The binder covers a mostly helical surface of a bacterial thioredoxin domain-containing protein, where a nonpolar strip runs beside polar and charged side chains and is bordered by loops. The binder is a 63-residue, three-helix miniprotein that presents mainly its first two helices to this surface.

Target sequence: MAVLSVAASKNDHVQGSLDAPVVLVEYADYQCPHCGEVFSLVQRLQQRFGDALCVVFRNFPLVQSHPQALPAAIVAEHAAAHGQFWPAHDALFRSQQQLGEVVYRELMRELGLSADAMMAAMETPAYMQRIQNDIEGGVRSGVKGTPTFFVNGEIFTPQSSFEELYERINAVVTHAV

Starting binder sequence: MSIREQLIAILALYTELLKSGDLDPETEKKIKEKFNELIKTEDKDEMNEIYEEIMEILEEAQQ

Predicted complex (target, then binder):
Amino acid sequence: MAVLSVAASKNDHVQGSLDAPVVLVEYADYQCPHCGEVFSLVQRLQQRFGDALCVVFRNFPLVQSHPQALPAAIVAEHAAAHGQFWPAHDALFRSQQQLGEVVYRELMRELGLSADAMMAAMETPAYMQRIQNDIEGGVRSGVKGTPTFFVNGEIFTPQSSFEELYERINAVVTHAV
Amino acid sequence: MSIREQLIAILALYTELLKSGDLDPETEKKIKEKFNELIKTEDKDEMNEIYEEIMEILEEAQQ
Repeated sequence: MAVLSVAASKNDHVQGSLDAPVVLVEYADYQCPHCGEVFSLVQRLQQRFGDALCVVFRNFPLVQSHPQALPAAIVAEHAAAHGQFWPAHDALFRSQQQLGEVVYRELMRELGLSADAMMAAMETPAYMQRIQNDIEGGVRSGVKGTPTFFVNGEIFTPQSSFEELYERINAVVTHAV
Repeated sequence: MSIREQLIAILALYTELLKSGDLDPETEKKIKEKFNELIKTEDKDEMNEIYEEIMEILEEAQQ
């Protein structure tokens, strides 16, 4: 059974409290179709479980398969440097089918950030330390592809569907009370 | 070769070698140190030199 090798911490992109009964860590790729499909599932889980669920996102760009995976990750990390990770994260998944410079520039404008500064960052090694650290931690934790979820540090392997996360999280939440 | 193209090439090969378990710990440490040096370097000639060093290590480990 694969377990998370890098514990969730305040240095992660966190939505919710790390003290929540459930901490859900996702390793994902903004251009992965399955990651796009589970994006709405994660939002539904957050609505259902509220303060009982903490979500953490980590980068795992499949760069050989997805030409926009790394650019999108850089856009998200650039937004994070300006305190706007989650709005950018959500917008990148909502625009998954059109990822590219047009989408990235419009996103920067919507966030009140310089599109030219973001595009310049793509031509530097900015944010790559974090992205590489996420990839390495994912591989050491047993991540083979995307999306991969860990529930309280234990890898989640669906039998049929990622919808099974609902029951897995609910079981923990009901025991933690 | 742009820095983004260099980073993609490194990430692609390094990730595959990590997944396969083909990197011994000393080689992983060396690559990680060189990658961190690359991402902090602003001089294009130094970036290219570090990139070539990383790729040589990765390509040798692949064999």

All structures and binding changes described here are computed predictions, not laboratory observations. Each variant is built on the template, meaning the best design so far. Mutations are always in the binder, and every residue named with a number of 60 or above is the target's.

Consider Y14A, L18F and I39V. Do they raise, lower, or preserve binding to the target? They lower predicted binding sharply. In the template, Tyr14 rests on the target's Gln132, Leu18 on Glu136 and Val139, and Ile39 on Pro125 and Gln129. The variant cannot be placed reliably, so its contacts are unknown. Shortening two side chains may remove support, and the new ring may fit poorly.

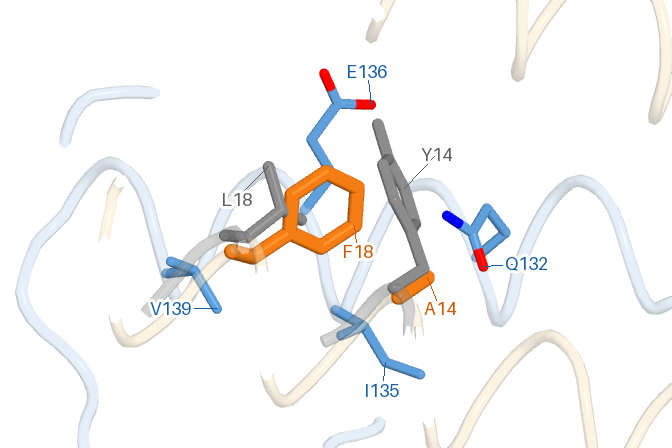
L18F and Y14A near Gln132, Glu136 and Val139, with old side chains gray, new ones orange and target residues blue. Here and below, any dashes link polar atoms that lie close in one sampled model; a bond that most other predictions lack is treated as absent in the text.

In what direction, if any, would K19H with F35W move binding? It is predicted to stay about level, and the template is kept. Lys19 in the first helix touches the target's Phe60, Val139 and Lys144. Histidine retains Val139 and shifts a hydrogen bond from the backbone of Lys144 to that of Val143. Trp35 covers Met128 and Gln132 as phenylalanine does, suggesting that either ring serves.

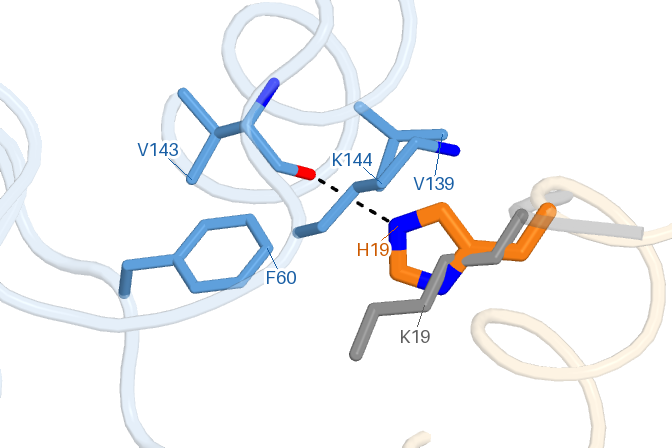
K19H beside the target's Phe60, Val139, Val143 and Lys144.

Are A12Y, L18W and K32R together likely to harm binding? Yes, the predicted harm is severe. Ala12 lies against the target's Gln64, Leu18 meets Glu136 and Val139, and Lys32 forms a salt bridge with Glu136. No dependable complex emerges for the variant, perhaps because two large rings crowd the first helix's binding face.

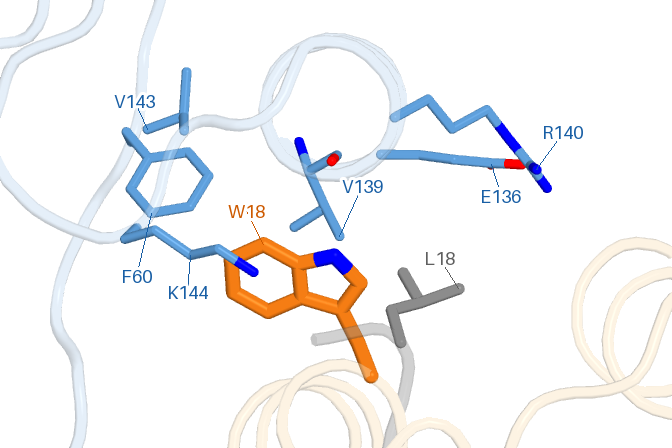
L18W, overlaid on the template's pose, near the target's Glu136, Val139 and Arg140.

True or false: R4V, L7A and L18R would boost affinity. False; computed affinity falls steeply, and the binding arrangement becomes uncertain. Valine cannot reproduce Arg4's salt bridge with the target's Glu123, and alanine probably loses Leu7's nonpolar packing against Pro125 and Met128. Arg18 also puts a charge where leucine meets Val139.

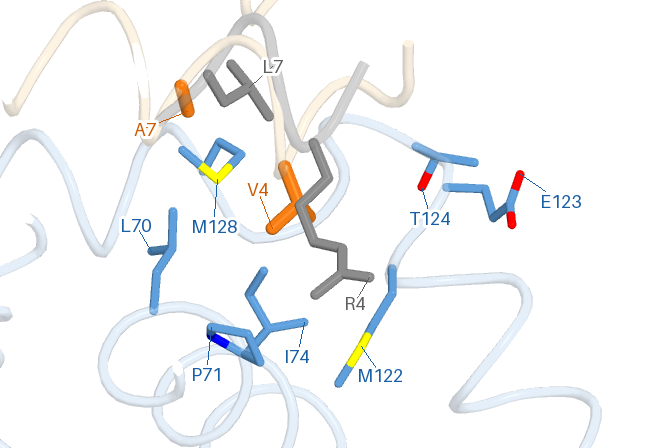
R4V and L7A near the target's Leu70, Glu123 and Met128.

If the L18V and E28L variant were made, would it lose grip on the target? Yes, its modelled grip loosens greatly. Val18 still reaches the target's Val139 but misses Glu136. In the second helix, Glu28's salt bridge with Arg140 gives way to a leucine with no lasting partner. Ile3, Leu11 and Tyr14 also lose contacts, suggesting a wider disturbance.

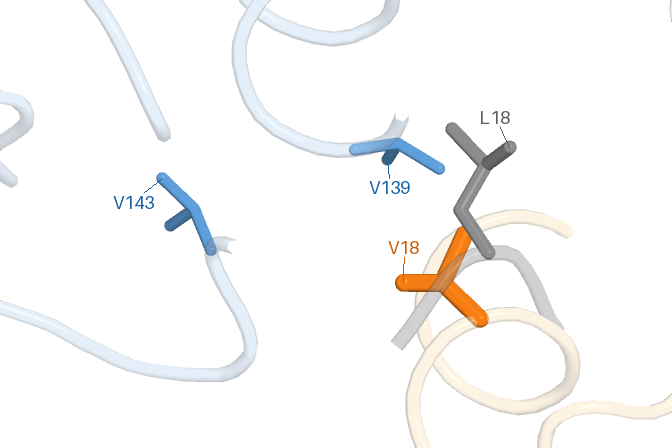
L18V near the target's Val139 and Val143, with the old binder overlaid on the new pose.

Consider K32I with N36S. Is binding raised, lowered, or preserved? It is predicted to be much lower, with no trustworthy placement of the binder. Isoleucine cannot replace Lys32's charge pairing with the target's Glu136. Since Asn36 only grazes Gln129, the missing charge seems the likelier cause.

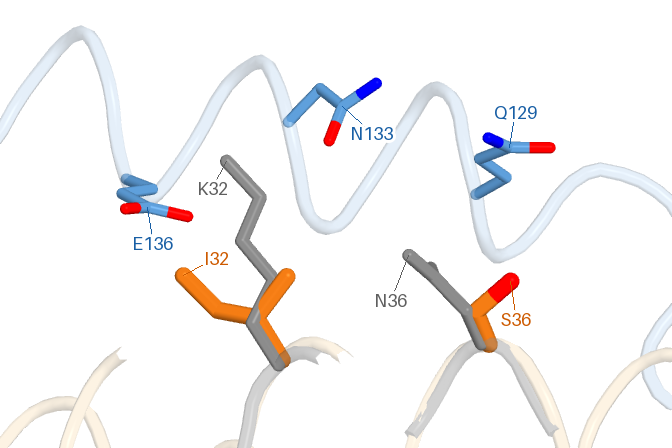
K32I and N36S, overlaid on the template's pose, near the target's Gln129, Asn133 and Glu136.

Which way, if any, would A12G with K29A move binding? Upward, in the prediction, and this variant becomes the template. Ala12 presses on the target's Gln64, whereas glycine only brushes Val63 and Gln64. Position 29 has no steady partner before or after, and Lys19 loses Phe60. The contacts do not explain the gain.

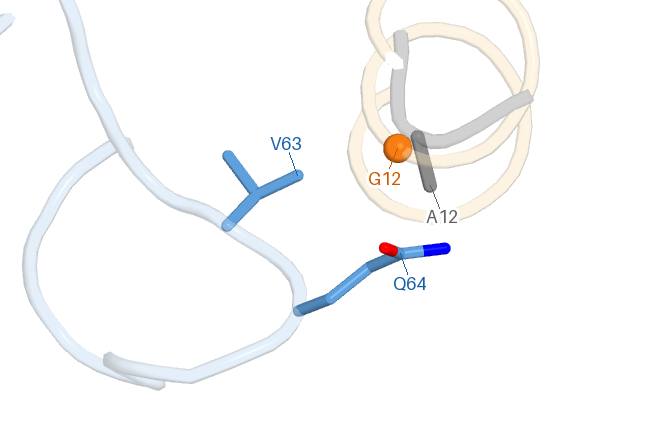
A12G beside the target's Val63 and Gln64.

Are I8F, K19I and K40H likely to be harmful? No, they are predicted to help, and all are carried forward. Ile8 touches the target's Val63, while Phe8 reaches Leu70, Pro71 and Ile74, a nonpolar cluster that plausibly suits a broad ring. Ile19 gives up lysine's hydrogen bond and Val139 contact but lies against Phe60 and Lys144. Position 40 stays out of contact. The gain comes despite Glu28 losing its bridge to Arg140.

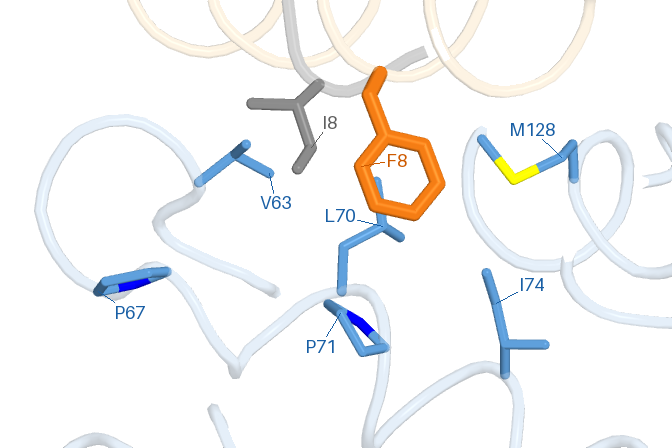
I8F among the target's Val63, Leu70, Pro71 and Ile74.

True or false: R4L, F8L and I19Y would increase affinity. False; expected affinity drops a long way. Leu4 trades arginine's contacts with the target's Met122 and Glu123, including the salt bridge, for Leu70 and Pro71. Leu8 touches Val63 and Leu70 but lets go of Pro71 and Ile74. Tyr19 adds Val139 and a hydrogen bond to Val143's backbone, apparently without compensating.

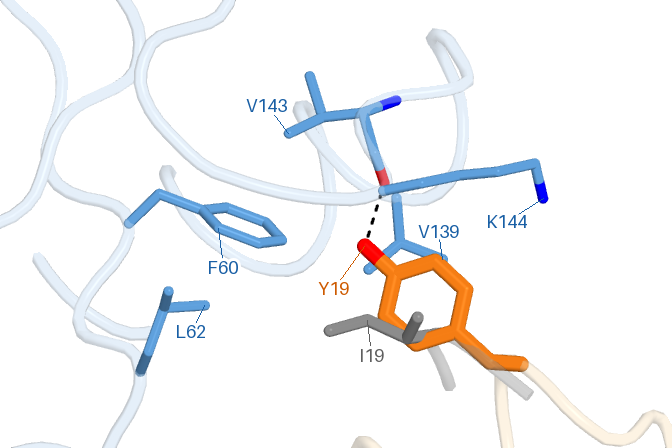
I19Y beside the target's Phe60, Val139, Val143 and Lys144.

Would a variant carrying Y14R, L18G and K32R lose grip? No, its predicted grip tightens, making it the template. Tyr14 hydrogen-bonds to the target's Glu136; arginine instead forms a salt bridge there and hydrogen-bonds to Gln132. Arg32 keeps lysine's bridge, so two positive groups now engage one acidic side chain. Gly18 largely gives up leucine's contact with Val139, possibly letting the helix settle, as Thr15 gains Phe60 and Asn36 bonds to Gln132.

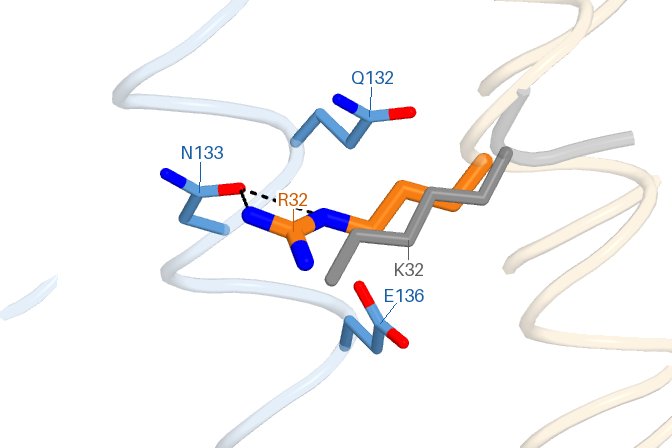
K32R near the target's Gln132, Asn133 and Glu136.

Consider L13M, E28F and R32K. Do they raise, lower, or preserve binding? They lower it greatly in the model. Like their predecessors, Met13 skims the target's Gln64, Phe28 leans on Glu136, and Lys32 pairs with Glu136. Elsewhere, however, Arg14 loses its salt bridge and Ile39 leaves Met128 and Gln129, so the damage may be indirect.

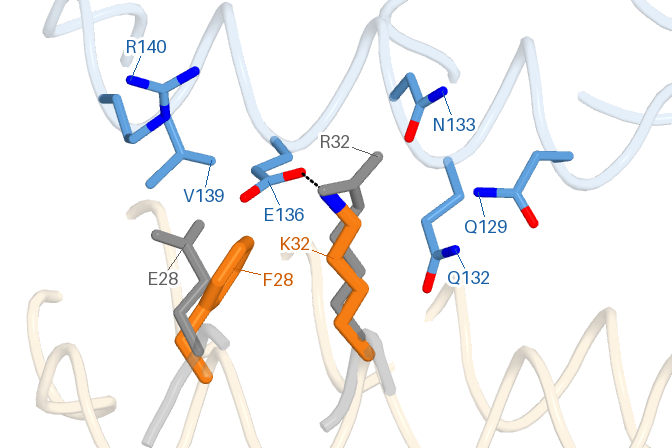
R32K and E28F near the target's Gln132, Glu136 and Arg140.

In what direction, if any, would G18L with R32K move binding? Far downward, by prediction. Leu18 restores packing against the target's Val139 and Lys32 keeps the Glu136 bridge, but Thr15 loses Phe60, Glu28 loses Glu136, and Ile39 loses Met128. A side chain at 18 may gain its own contact at the expense of the overall fit.

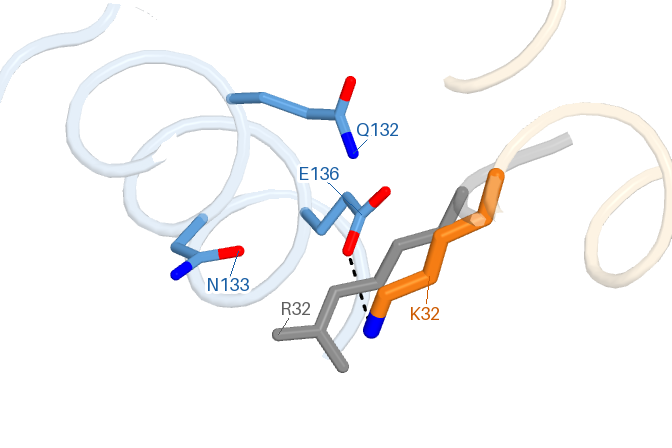
R32K beside the target's Gln132, Asn133 and Glu136.

Is R14Y with R32K likely to be harmful? No, it is computed to be roughly neutral, and the template stands. Tyr14 replaces arginine's polar bonds with packing against the target's Ile135 and Glu136, while Lys32 maintains its bridge. Since lysine is tolerated here, Leu18 is the likelier cause of the preceding loss.

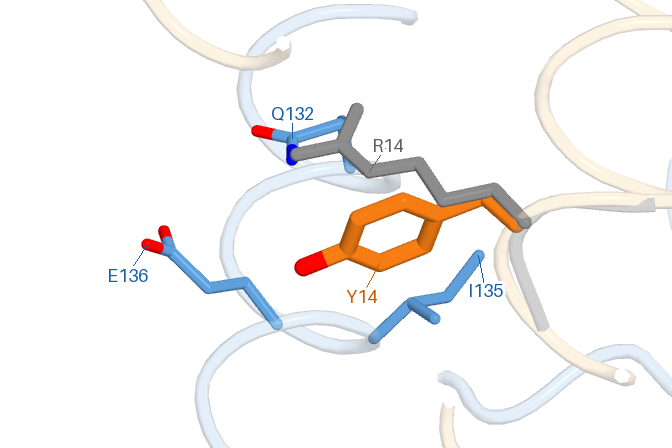
R14Y beside the target's Gln132, Ile135 and Glu136.

True or false: L13M, E28F and N36A would boost affinity. False; modelled affinity goes down heavily. Position 13 still just grazes the target's Gln64, and position 28 shifts from Glu136 to Val139. Alanine cannot make Asn36's hydrogen bond to Gln132, a plausible part of the cost, and Ile39 slips off Met128.

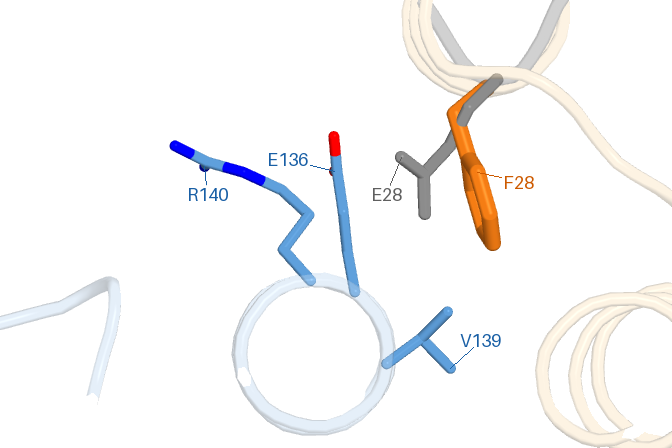
E28F near the target's Glu136, Val139 and Arg140.

If I3K and E28F were introduced, would the binder lose grip? Yes, its grip is expected to loosen. Lys3 touches the target's Pro125 as isoleucine does. Phe28 removes a negative charge close to Glu136 and adds contact with Val139, which looks favorable, yet Ile39 again loses Met128. The contacts offer no clear explanation.

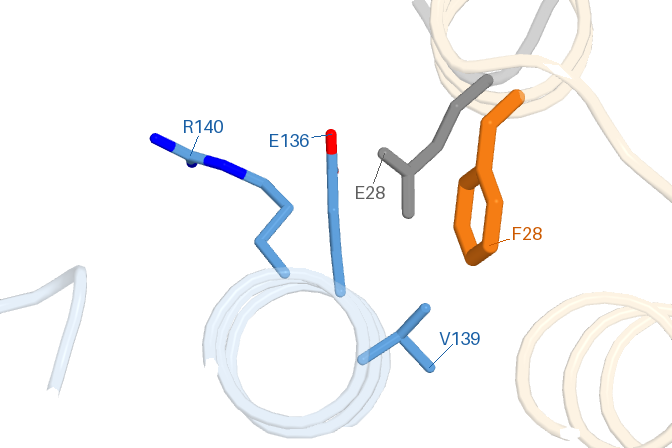
E28F with the target's Glu136, Val139 and Arg140.

Consider R4L, N36T and I39V. Is binding raised, lowered, or preserved? Predicted binding is far lower, and no reliable complex results. In the template, Arg4 hydrogen-bonds to the backbone of the target's Met122, Asn36 bonds to Gln132, and Ile39 spans Pro125, Met128 and Gln129. Leucine's side chain cannot hydrogen-bond, and threonine and valine may fall short of these partners.

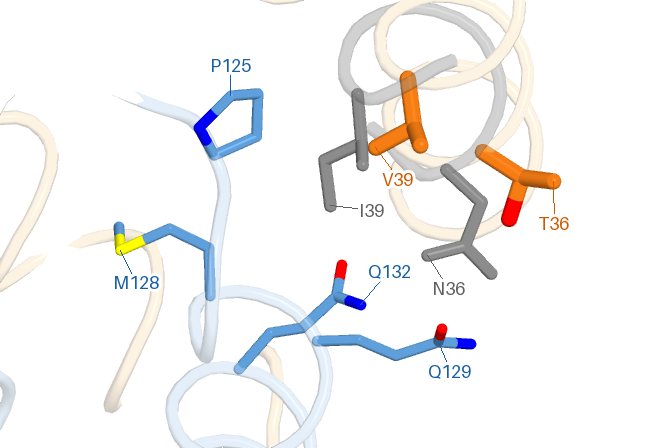
I39V and N36T, overlaid on the template's pose, near the target's Pro125, Met128, Gln129 and Gln132.

Which way, if any, would E28F with E42D move binding? Downward, the model predicts. Loop position 42 has no stable target contact with either acid, while Phe28 keeps the target's Glu136 and adds Val139. Every variant containing E28F fares worse, which casts suspicion on the ring, although these contacts do not show why.

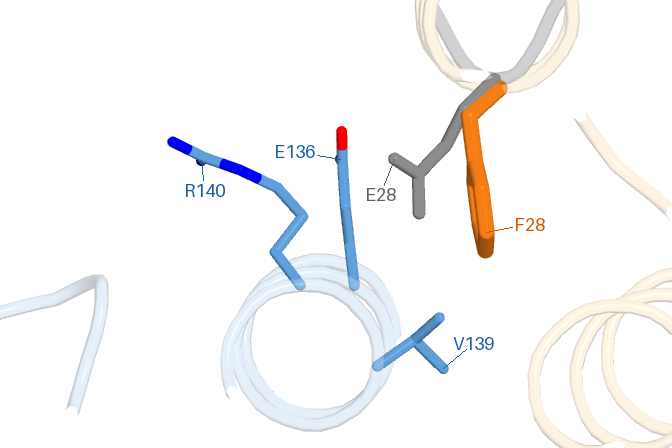
E28F alongside the target's Glu136, Val139 and Arg140.

The best design carries I8F, A12G, Y14R, L18G, K19I, K29A, K32R and K40H. It is predicted to bind far better than the starting binder, with a confidently modelled interface.

Its sequence is: MSIREQLFAILGLRTELGISGDLDPETEAKIREKFNELIHTEDKDEMNEIYEEIMEILEEAQQ

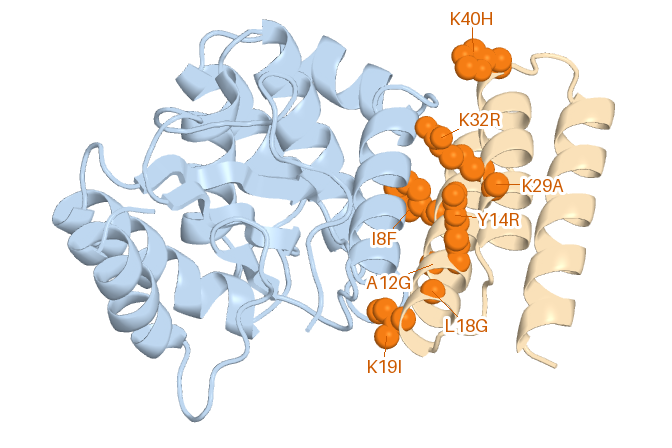
The final complex, with the target pale blue, the binder pale orange and side chains that differ from the start as orange spheres.

The predictions favor a nonpolar core in which binder Leu7, Phe8, Leu11, Phe35 and Ile39 surround the target's Met128, with the ring at 8 extending to Leu70, Pro71 and Ile74. Thr15 and Ile19 cover the target's Phe60. Around this core, they favor arginine at 4 near Met122, asparagine at 36 for Gln132, and a positive residue at 32 for Glu136, joined by arginine or tyrosine at 14. Glycine appears to suit positions 12 and 18.

Because the mutations come in groups, each preference is an inference. On that footing, the predictions argue against bulk at 12 or 18, phenylalanine or leucine at 28, smaller side chains at 7, 8 or 39, and nonpolar replacements at 4, 32 or 36.